# Reshaping a nanobody against PqqD

A phenylalanine on a helix of coenzyme PQQ synthesis protein D (PqqD), from Lachnospiraceae, sits amid a nonpolar patch beside an exposed strand. The starting design, a 124-residue nanobody, covers this patch with CDR2 and pairs its backbone with the strand.

Target sequence: MDKSTRIHLTKKLEVAELDGDKAMIDFETGKYFLLKGAANEIWDIIQEDTKVEDIVLNLRAQYDVSEDECLGATISFLENLKKLGFIEAK

Starting nanobody: AVQLQASGGGFVQPGGSLRLSCAASGFTFSIYSMGWFRQAPGKEREFVSYIMNDELLMYYEDSVKGRFTISRDNSKNTVYLQMNSLRAEDTATYYCAALRSRSFSDKEEDYAYWGQGTQVTVSS

Folding the sequences together gives this model.
């Protein structure tokens, strides 16, 4: 996965707010997830098809972070979502 | 040498709370995702909770959701498990572990480093 990778949400999850953080339940598995920090913003961005580089640009407009740190953290988070079956990466 | 030192276990009544701590040394804690596992007597060790190295994602087994909260402090090389509304079925030895890969796993064989455990006993 790199800057040019396109992200497509493949599963729409029920989302609840818990103290400003998103709590999500995958009804197929019954599993419970909690997102913190920038993960909440990334989740909102990927509700529409997007490129990894555009996620990074959006986050860097809001957070004081280097491109390399932001890209690395974003890719790590998206790889977890891909493993969980929530996104496709092309 | 790598060390994970779990502590904070004890005896507690049903409905009570405990906070477990796991102090890490001998590796770069901030680049490892961390998990908690537990093992009741006569049972296999089971996954409890996971936290990403940068804290962006937490994951909880169904039986503990809403009652347990995983957290970490990378400046102190420590991962925590806050356990509330404890039940008899939560009685177990609790183990912290550091994940070998960057991707989430609920499988114990994917974890590279393990603590010796701390006993939690919930009994009236």
């Amino acid at each position: 996965m790199d800057k040019s990778t396109r992200i497509h949400l493949t599963k729409k999850l029920e989302v609840a707010e818990l103290d400003g953080d998103k709590a999500m339940i995958d009804f197929e598995t019954g599993k419970y997830f909690l997102l913190k920090g920038a993960a909440n913003e990334i989740w909102d961005i990927i509700q529409e098809d997007t490129k990894v580089e555009d996620i990074v640009l959006n986050l860097r407009a809001q957070y004081d972070v280097s491109e390399d740190e932001c890209l690395g953290a974003t890719i790590s988070f998206l790889e977890n979502l891909k493993k969980l079956g929530f996104i496709e990466a092309k | 040498a790598v060390q994970l030192q779990a502590s904070g276990g004890g005896f507690v009544q049903p409905g009570g709370s405990l906070r477990l701590s796991c102090a890490a040394s001998g590796f770069t804690f901030s680049i490892y995702s961390m998990g908690w596992f537990r093992q009741a007597p006569g049972k296999e060790r089971e996954f409890v909770s996971y936290i990403m190295n940068d804290e962006l994602l937490m994951y909880y087994e169904d039986s503990v959701k809403g009652r347990f909260t995983i957290s970490r402090d990378n400046s102190k090389n420590t991962v925590y498990l806050q356990m509330n509304s404890l039940r008899a079925e939560d009685t177990a030895t609790y183990y912290c572990a550091a994940l070998r890969s960057r991707s989430f796993s609920d499988k114990e064989e994917d974890y590279a480093y393990w603590g010796q455990g701390t006993q939690v006993t919930v009994s009236s």

All structures and binding outcomes here are computed predictions rather than measurements. Numbering runs sequentially along each chain, without an antibody scheme, and every change is in the binder. The parent sequence is the best design so far.

## CDR2 along the target strand

E55W changes CDR2, and the mutant's predicted hold is looser than that of the parent sequence. E55 only grazes target K36, and the mutant has no reliable pose. Losing a favorable charge near that lysine is one possible cause.

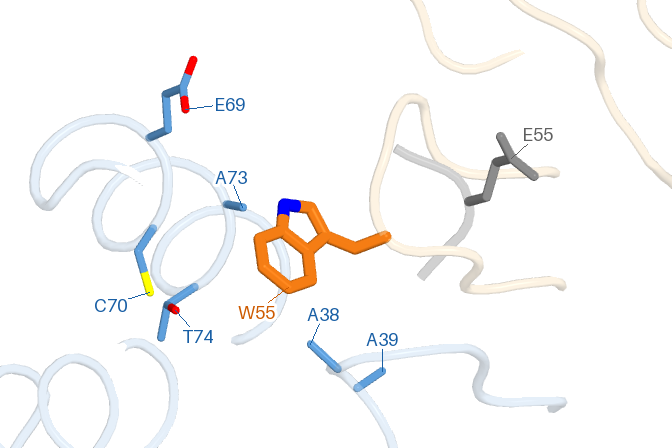
E55W overlaid on the parent pose near target A38, A39 and A73, with the old side chain gray, the new one orange and target residues blue. Dashes in these pictures mark polar contacts in a single prediction; the text goes by what most predictions agree on, which may be fewer bonds.

The mutant with L56D and L57F is modelled as a compromised binder. In the parent, L56 rests on target A39 and F77, and L57 on target F33, F77 and N80. The new contacts are uncertain, but burying aspartate in this nonpolar patch is probably costly.

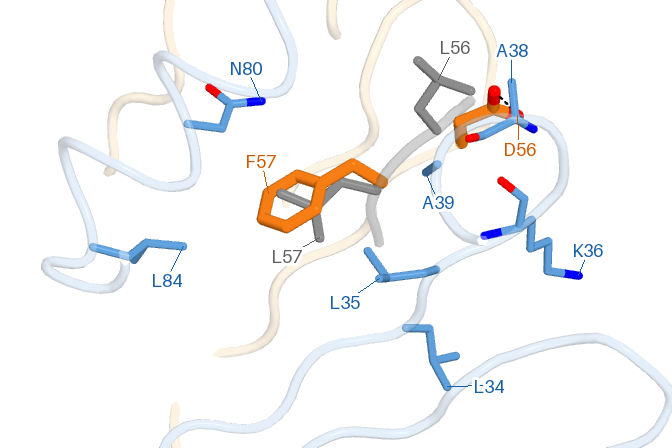
L56D and L57F with target L35, K36, A39 and N80.

For Y50T, Y59D and S103I, the predicted outcome is a loss of engagement. Y59 originally hydrogen-bonds to target K31 and lies against target F33, while Y50 brushes target N80 and S103, in CDR3, meets target K83. The mutant cannot be placed confidently, and no change can be singled out.

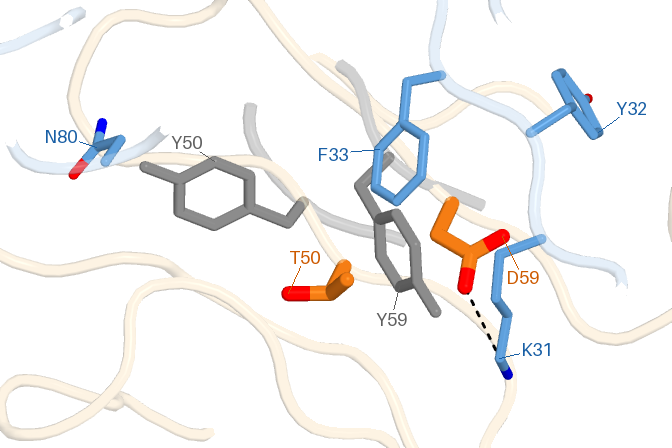
Y59D and Y50T with target K31, Y32, F33 and N80.

With L57I, Y59N and S105R, the computed hold is looser than the parent's. L57 and Y59 both cover target F33, whereas S105 hardly reaches target K83. Disturbing that cover may explain the loss, though no dependable pose shows it.

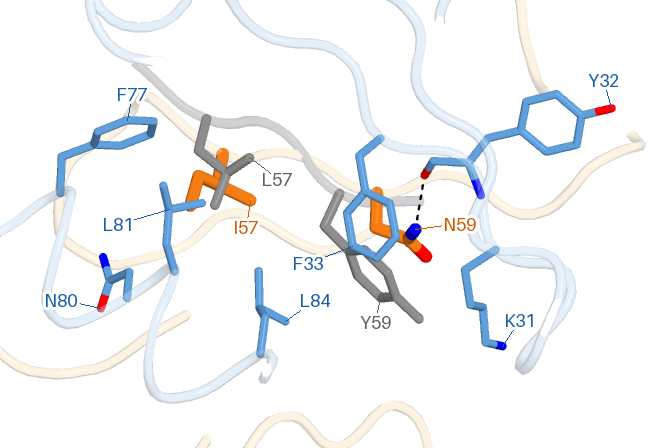
L57I and Y59N with target K31, F33, F77 and L84.

The mutant carrying Y50N, L56I and S103D is predicted to be a weaker binder. Its placement is unresolved. Isoleucine branches close to the backbone and may fit target A39 and F77 less well than leucine, but the changes beside target N80 and K83 could also contribute.

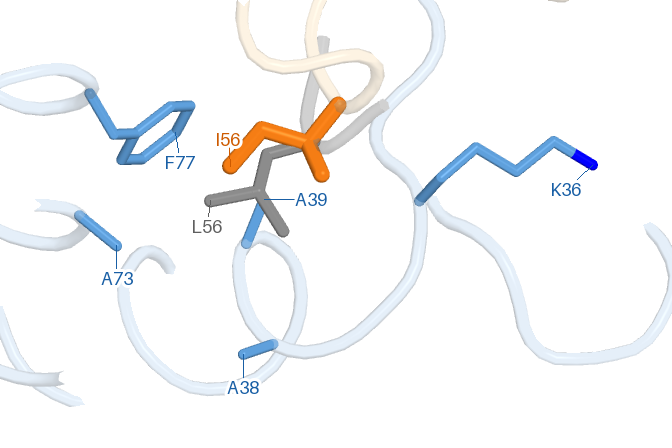
L56I with target K36, A38, A39, A73 and F77.

M58W with R102A brings a modelled loss of engagement. M58 pairs its backbone with target L34 and leans on target K36, while R102 skims target S76 and N80. Without a trustworthy pose, the effects of added bulk and lost charge remain unclear.

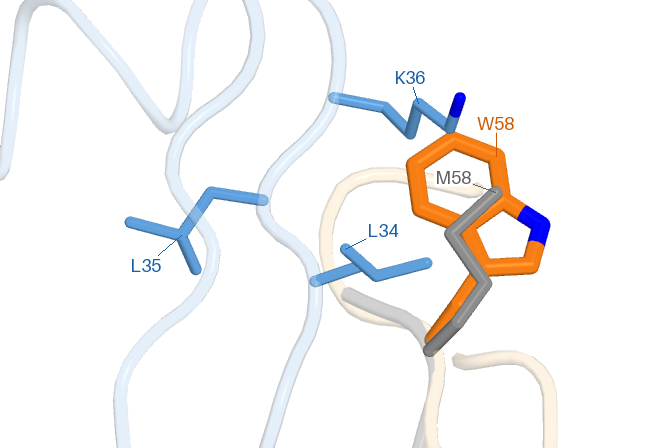
M58W with target L34, L35 and K36.

L57I with S103Q gives a looser predicted hold than the parent sequence. No clear pose emerges. Leucine's shape may suit the space between target F33 and F77 better than its isomer's, although the residue facing target K83 changes too.

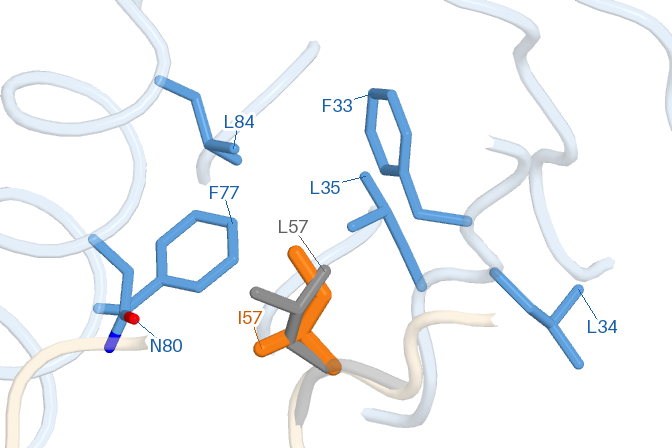
L57I with target F33, F77, N80 and L84.

The mutant combining M58F, Y59W and S103Q is computed to bind about as well as the parent. F58 keeps the backbone bond to target L34 and adds packing there. W59 loses the hydrogen bond to target K31 but reaches target L84, and Q103 shifts from target K83 to E79. These exchanges may balance out, and they are not kept.

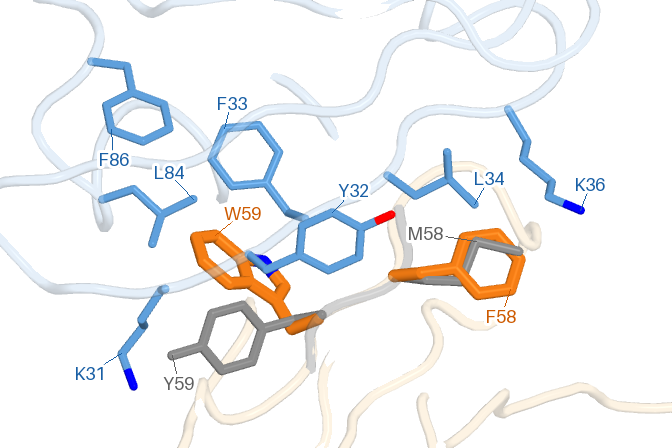
Y59W and M58F with target K31, F33, L34, K36 and L84.

For E55R, the expected outcome is a loss of engagement. The mutant has no settled pose. Both arginine and tryptophan remove the acid near target K36, so its charge may matter more than its faint contact suggests.

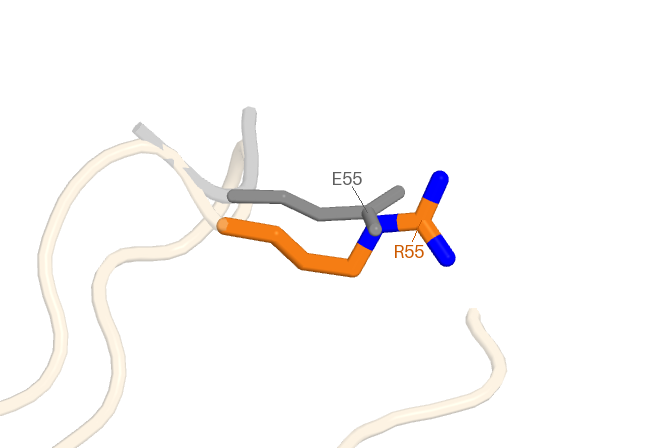
E55R, with no target residue close enough to be drawn.

## The loops facing the target helices

N53Y, in CDR2, makes the predicted hold far firmer than the parent's. N53 has no steady contact, whereas Y53 lies against target S76 and hydrogen-bonds to it. Nearby, M52 gains target N80, and L57 trades that residue for target L35 and L84, while F104 loses a backbone bond to target K83. Tyrosine's longer reach probably helps seat the loop on the helix. This mutant becomes the parent sequence.

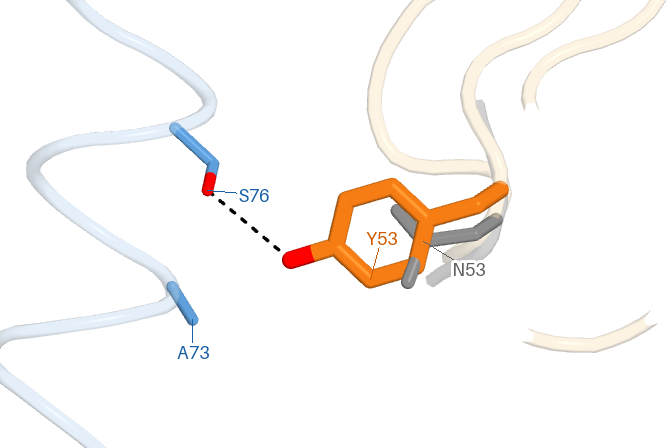
N53Y with target A73 and S76.

The mutant with S33N, L56F and R100K is modelled as an improved binder. F56 keeps leucine's contacts, including the backbone bond to target K36, and extends to target A38 and A73. Binder N33, in CDR1, only brushes target N80, and K100 makes no lasting contact. Framework E61 gains a salt bridge to target K31, while Y53 loses its hydrogen bond. A ring filling the space above small alanines is a plausible cause, though L56F is not tested alone. All three changes carry forward.

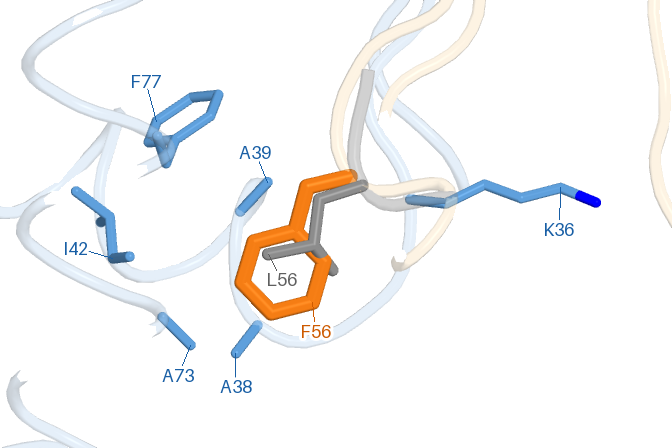
L56F with target A38, A39, I42, A73 and F77.

D54E with F104Q produces a predicted loss of engagement. D54 scarcely meets target A73, whereas E54 hydrogen-bonds to target S76. Q104 still lies on target K83 and L84, but its backbone bond moves from target N80 to K83. Although F47 and D106 gain target K31, F56 loses target A38, M58 loses packing on target L34, and R102 loses its backbone bond to target N80. The new contacts apparently do not repay those losses.

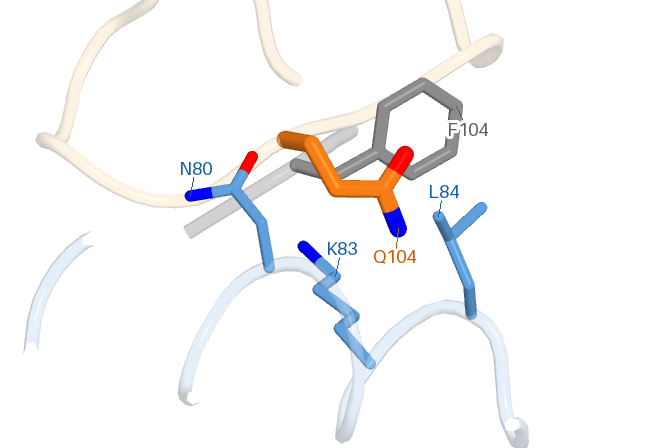
F104Q with target N80, K83 and L84.

With N33Q, L57I and M58F, the computed hold is far looser than the parent's. No credible pose remains. M58F appeared earlier in a neutral mutant, while every mutant with L57I fares worse, so suspicion falls on the packing against target F33 and F77. An effect of N33Q cannot be excluded.

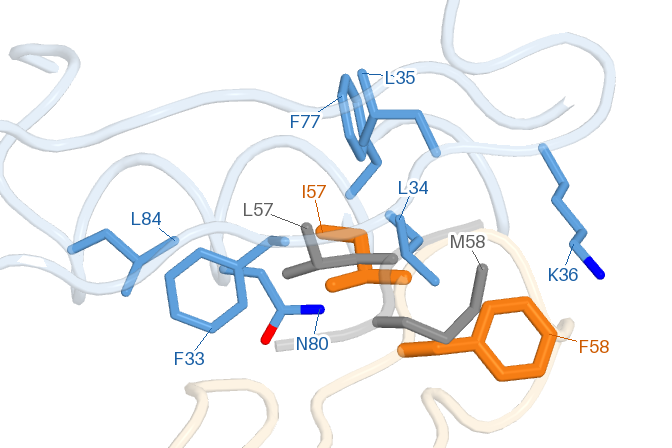
L57I and M58F with target F33, L34, K36 and F77.

The mutant with M52I and M58V is predicted to be a severely compromised binder. M52 presses on target S76, F77 and N80, which I52 merely grazes. V58 keeps the backbone pairing but no longer reaches target K36, and F56 loses target F77. The shorter, branched side chains seem unable to span the same gaps.

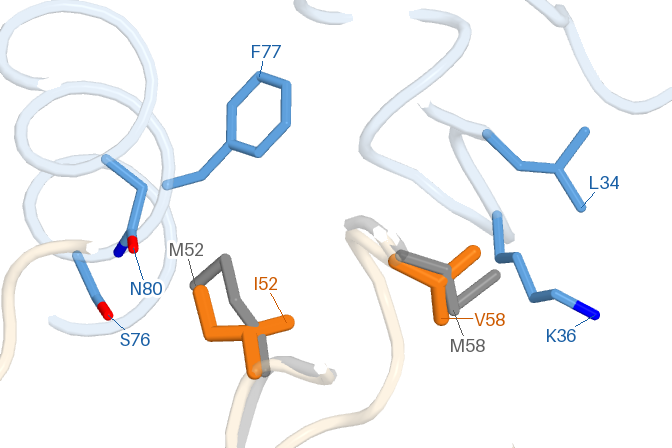
M52I and M58V with target L34, K36, S76, F77 and N80.

For N33G with Y53K, the modelled outcome is a large loss. G33 gives up a faint contact with target N80. Y53 by now only skims target G72, A73 and S76, and K53 retains just the last. Packing also disappears between F56 and target A38, M58 and target L34, and F104 and target K83, suggesting that the replaced residues help position others.

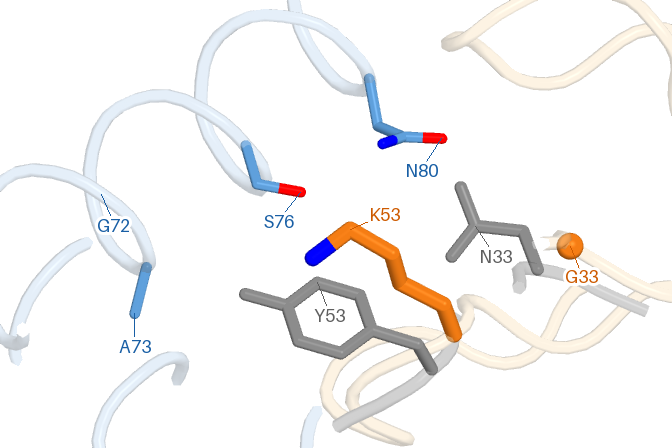
Y53K and N33G with target G72, A73, S76 and N80.

M52N with E55Q leaves the expected hold far looser than the parent's. The mutant's contacts cannot be assigned. It loses both the long nonpolar side chain over target F77 and the acid near target K36, and either could matter.

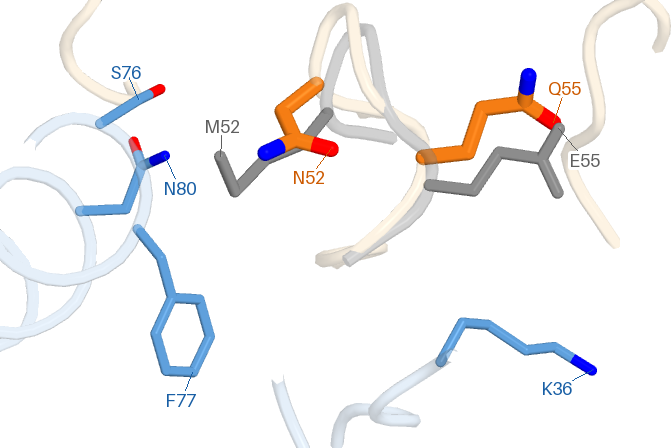
M52N and E55Q with target K36, S76, F77 and N80.

The mutant carrying Y53T and S103H is computed to be a much poorer binder. T53 has no stable contact, while H103 settles against target E79 and K83, which serine touches only lightly. Losing the tyrosine ring is the likelier cause, in keeping with the other mutants at position 53, though histidine may contribute.

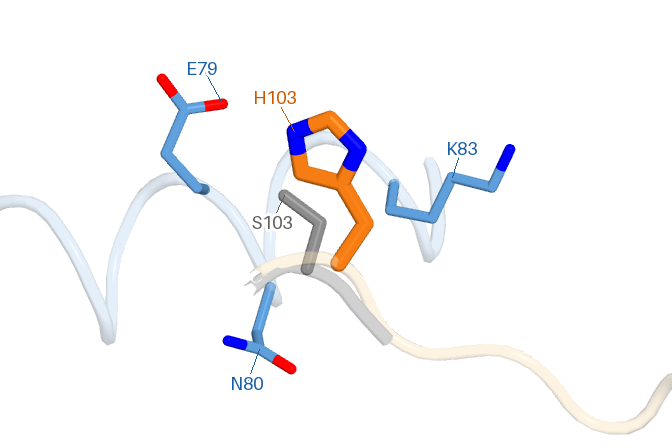
S103H with target E79, N80 and K83.

## The surface around target K31

For D54N with Y59I, the predicted outcome is improved engagement. N54, like aspartate, just brushes target A73. I59 keeps tyrosine's packing on target K31, F33 and L84 without its hydrogen bond. In the framework, F47 gains target K31 and D62 pairs its backbone with target G30. L57 regains target N80, while F104 loses target K83. A smaller nonpolar residue at 59 may let the framework approach, but neither change is isolated. Both are kept.

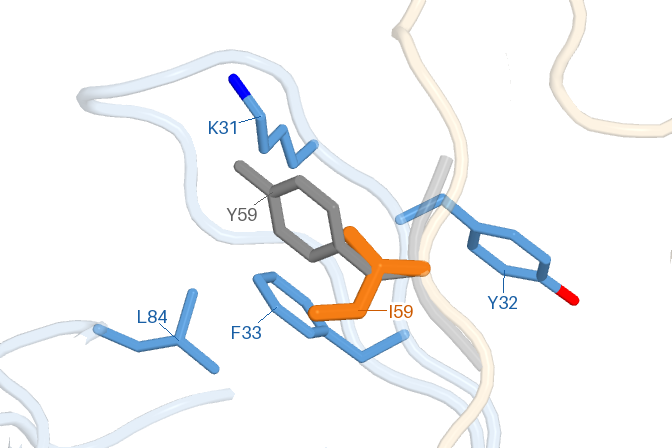
Y59I with target K31, Y32, F33 and L84.

## The whole interface

The best design carries S33N, N53Y, D54N, L56F, Y59I and R100K. It is predicted to bind far better than the start, with a confidently modelled interface.

Final nanobody: AVQLQASGGGFVQPGGSLRLSCAASGFTFSIYNMGWFRQAPGKEREFVSYIMYNEFLMIYEDSVKGRFTISRDNSKNTVYLQMNSLRAEDTATYYCAALKSRSFSDKEEDYAYWGQGTQVTVSS

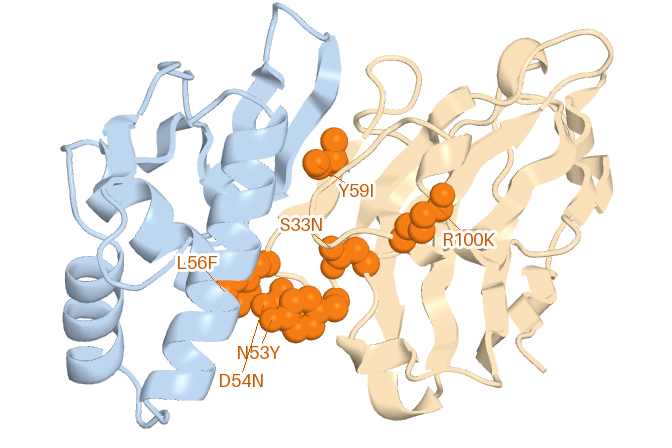
The final complex, with the target pale blue, the binder pale orange and side chains that differ from the start as orange spheres.

The predictions favor a binder that pairs with the target's exposed strand, joining the backbones of F56, M58, Y60 and D62 to target K36, L34, Y32 and G30. Around target F33 and F77 they favor nonpolar side chains of particular shapes: methionine at 52, phenylalanine at 56 and leucine at 57. Position 58 appears to need reach, and 59 a hydrophobic side chain, with no hydrogen bond required. Tyrosine at 53, facing target S76, is the only gain traced to a single change. At the rim, binder E61 and D106 form salt bridges with target K31, and F104 covers target L84.

The predictions disfavor replacing E55, despite its slight contact. With less certainty, because these changes come in groups, they also disfavor beta-branched residues at 52, 56, 57 and 58, small polar residues at 52, 56 and 59, and loss of the rings at 53 and 104.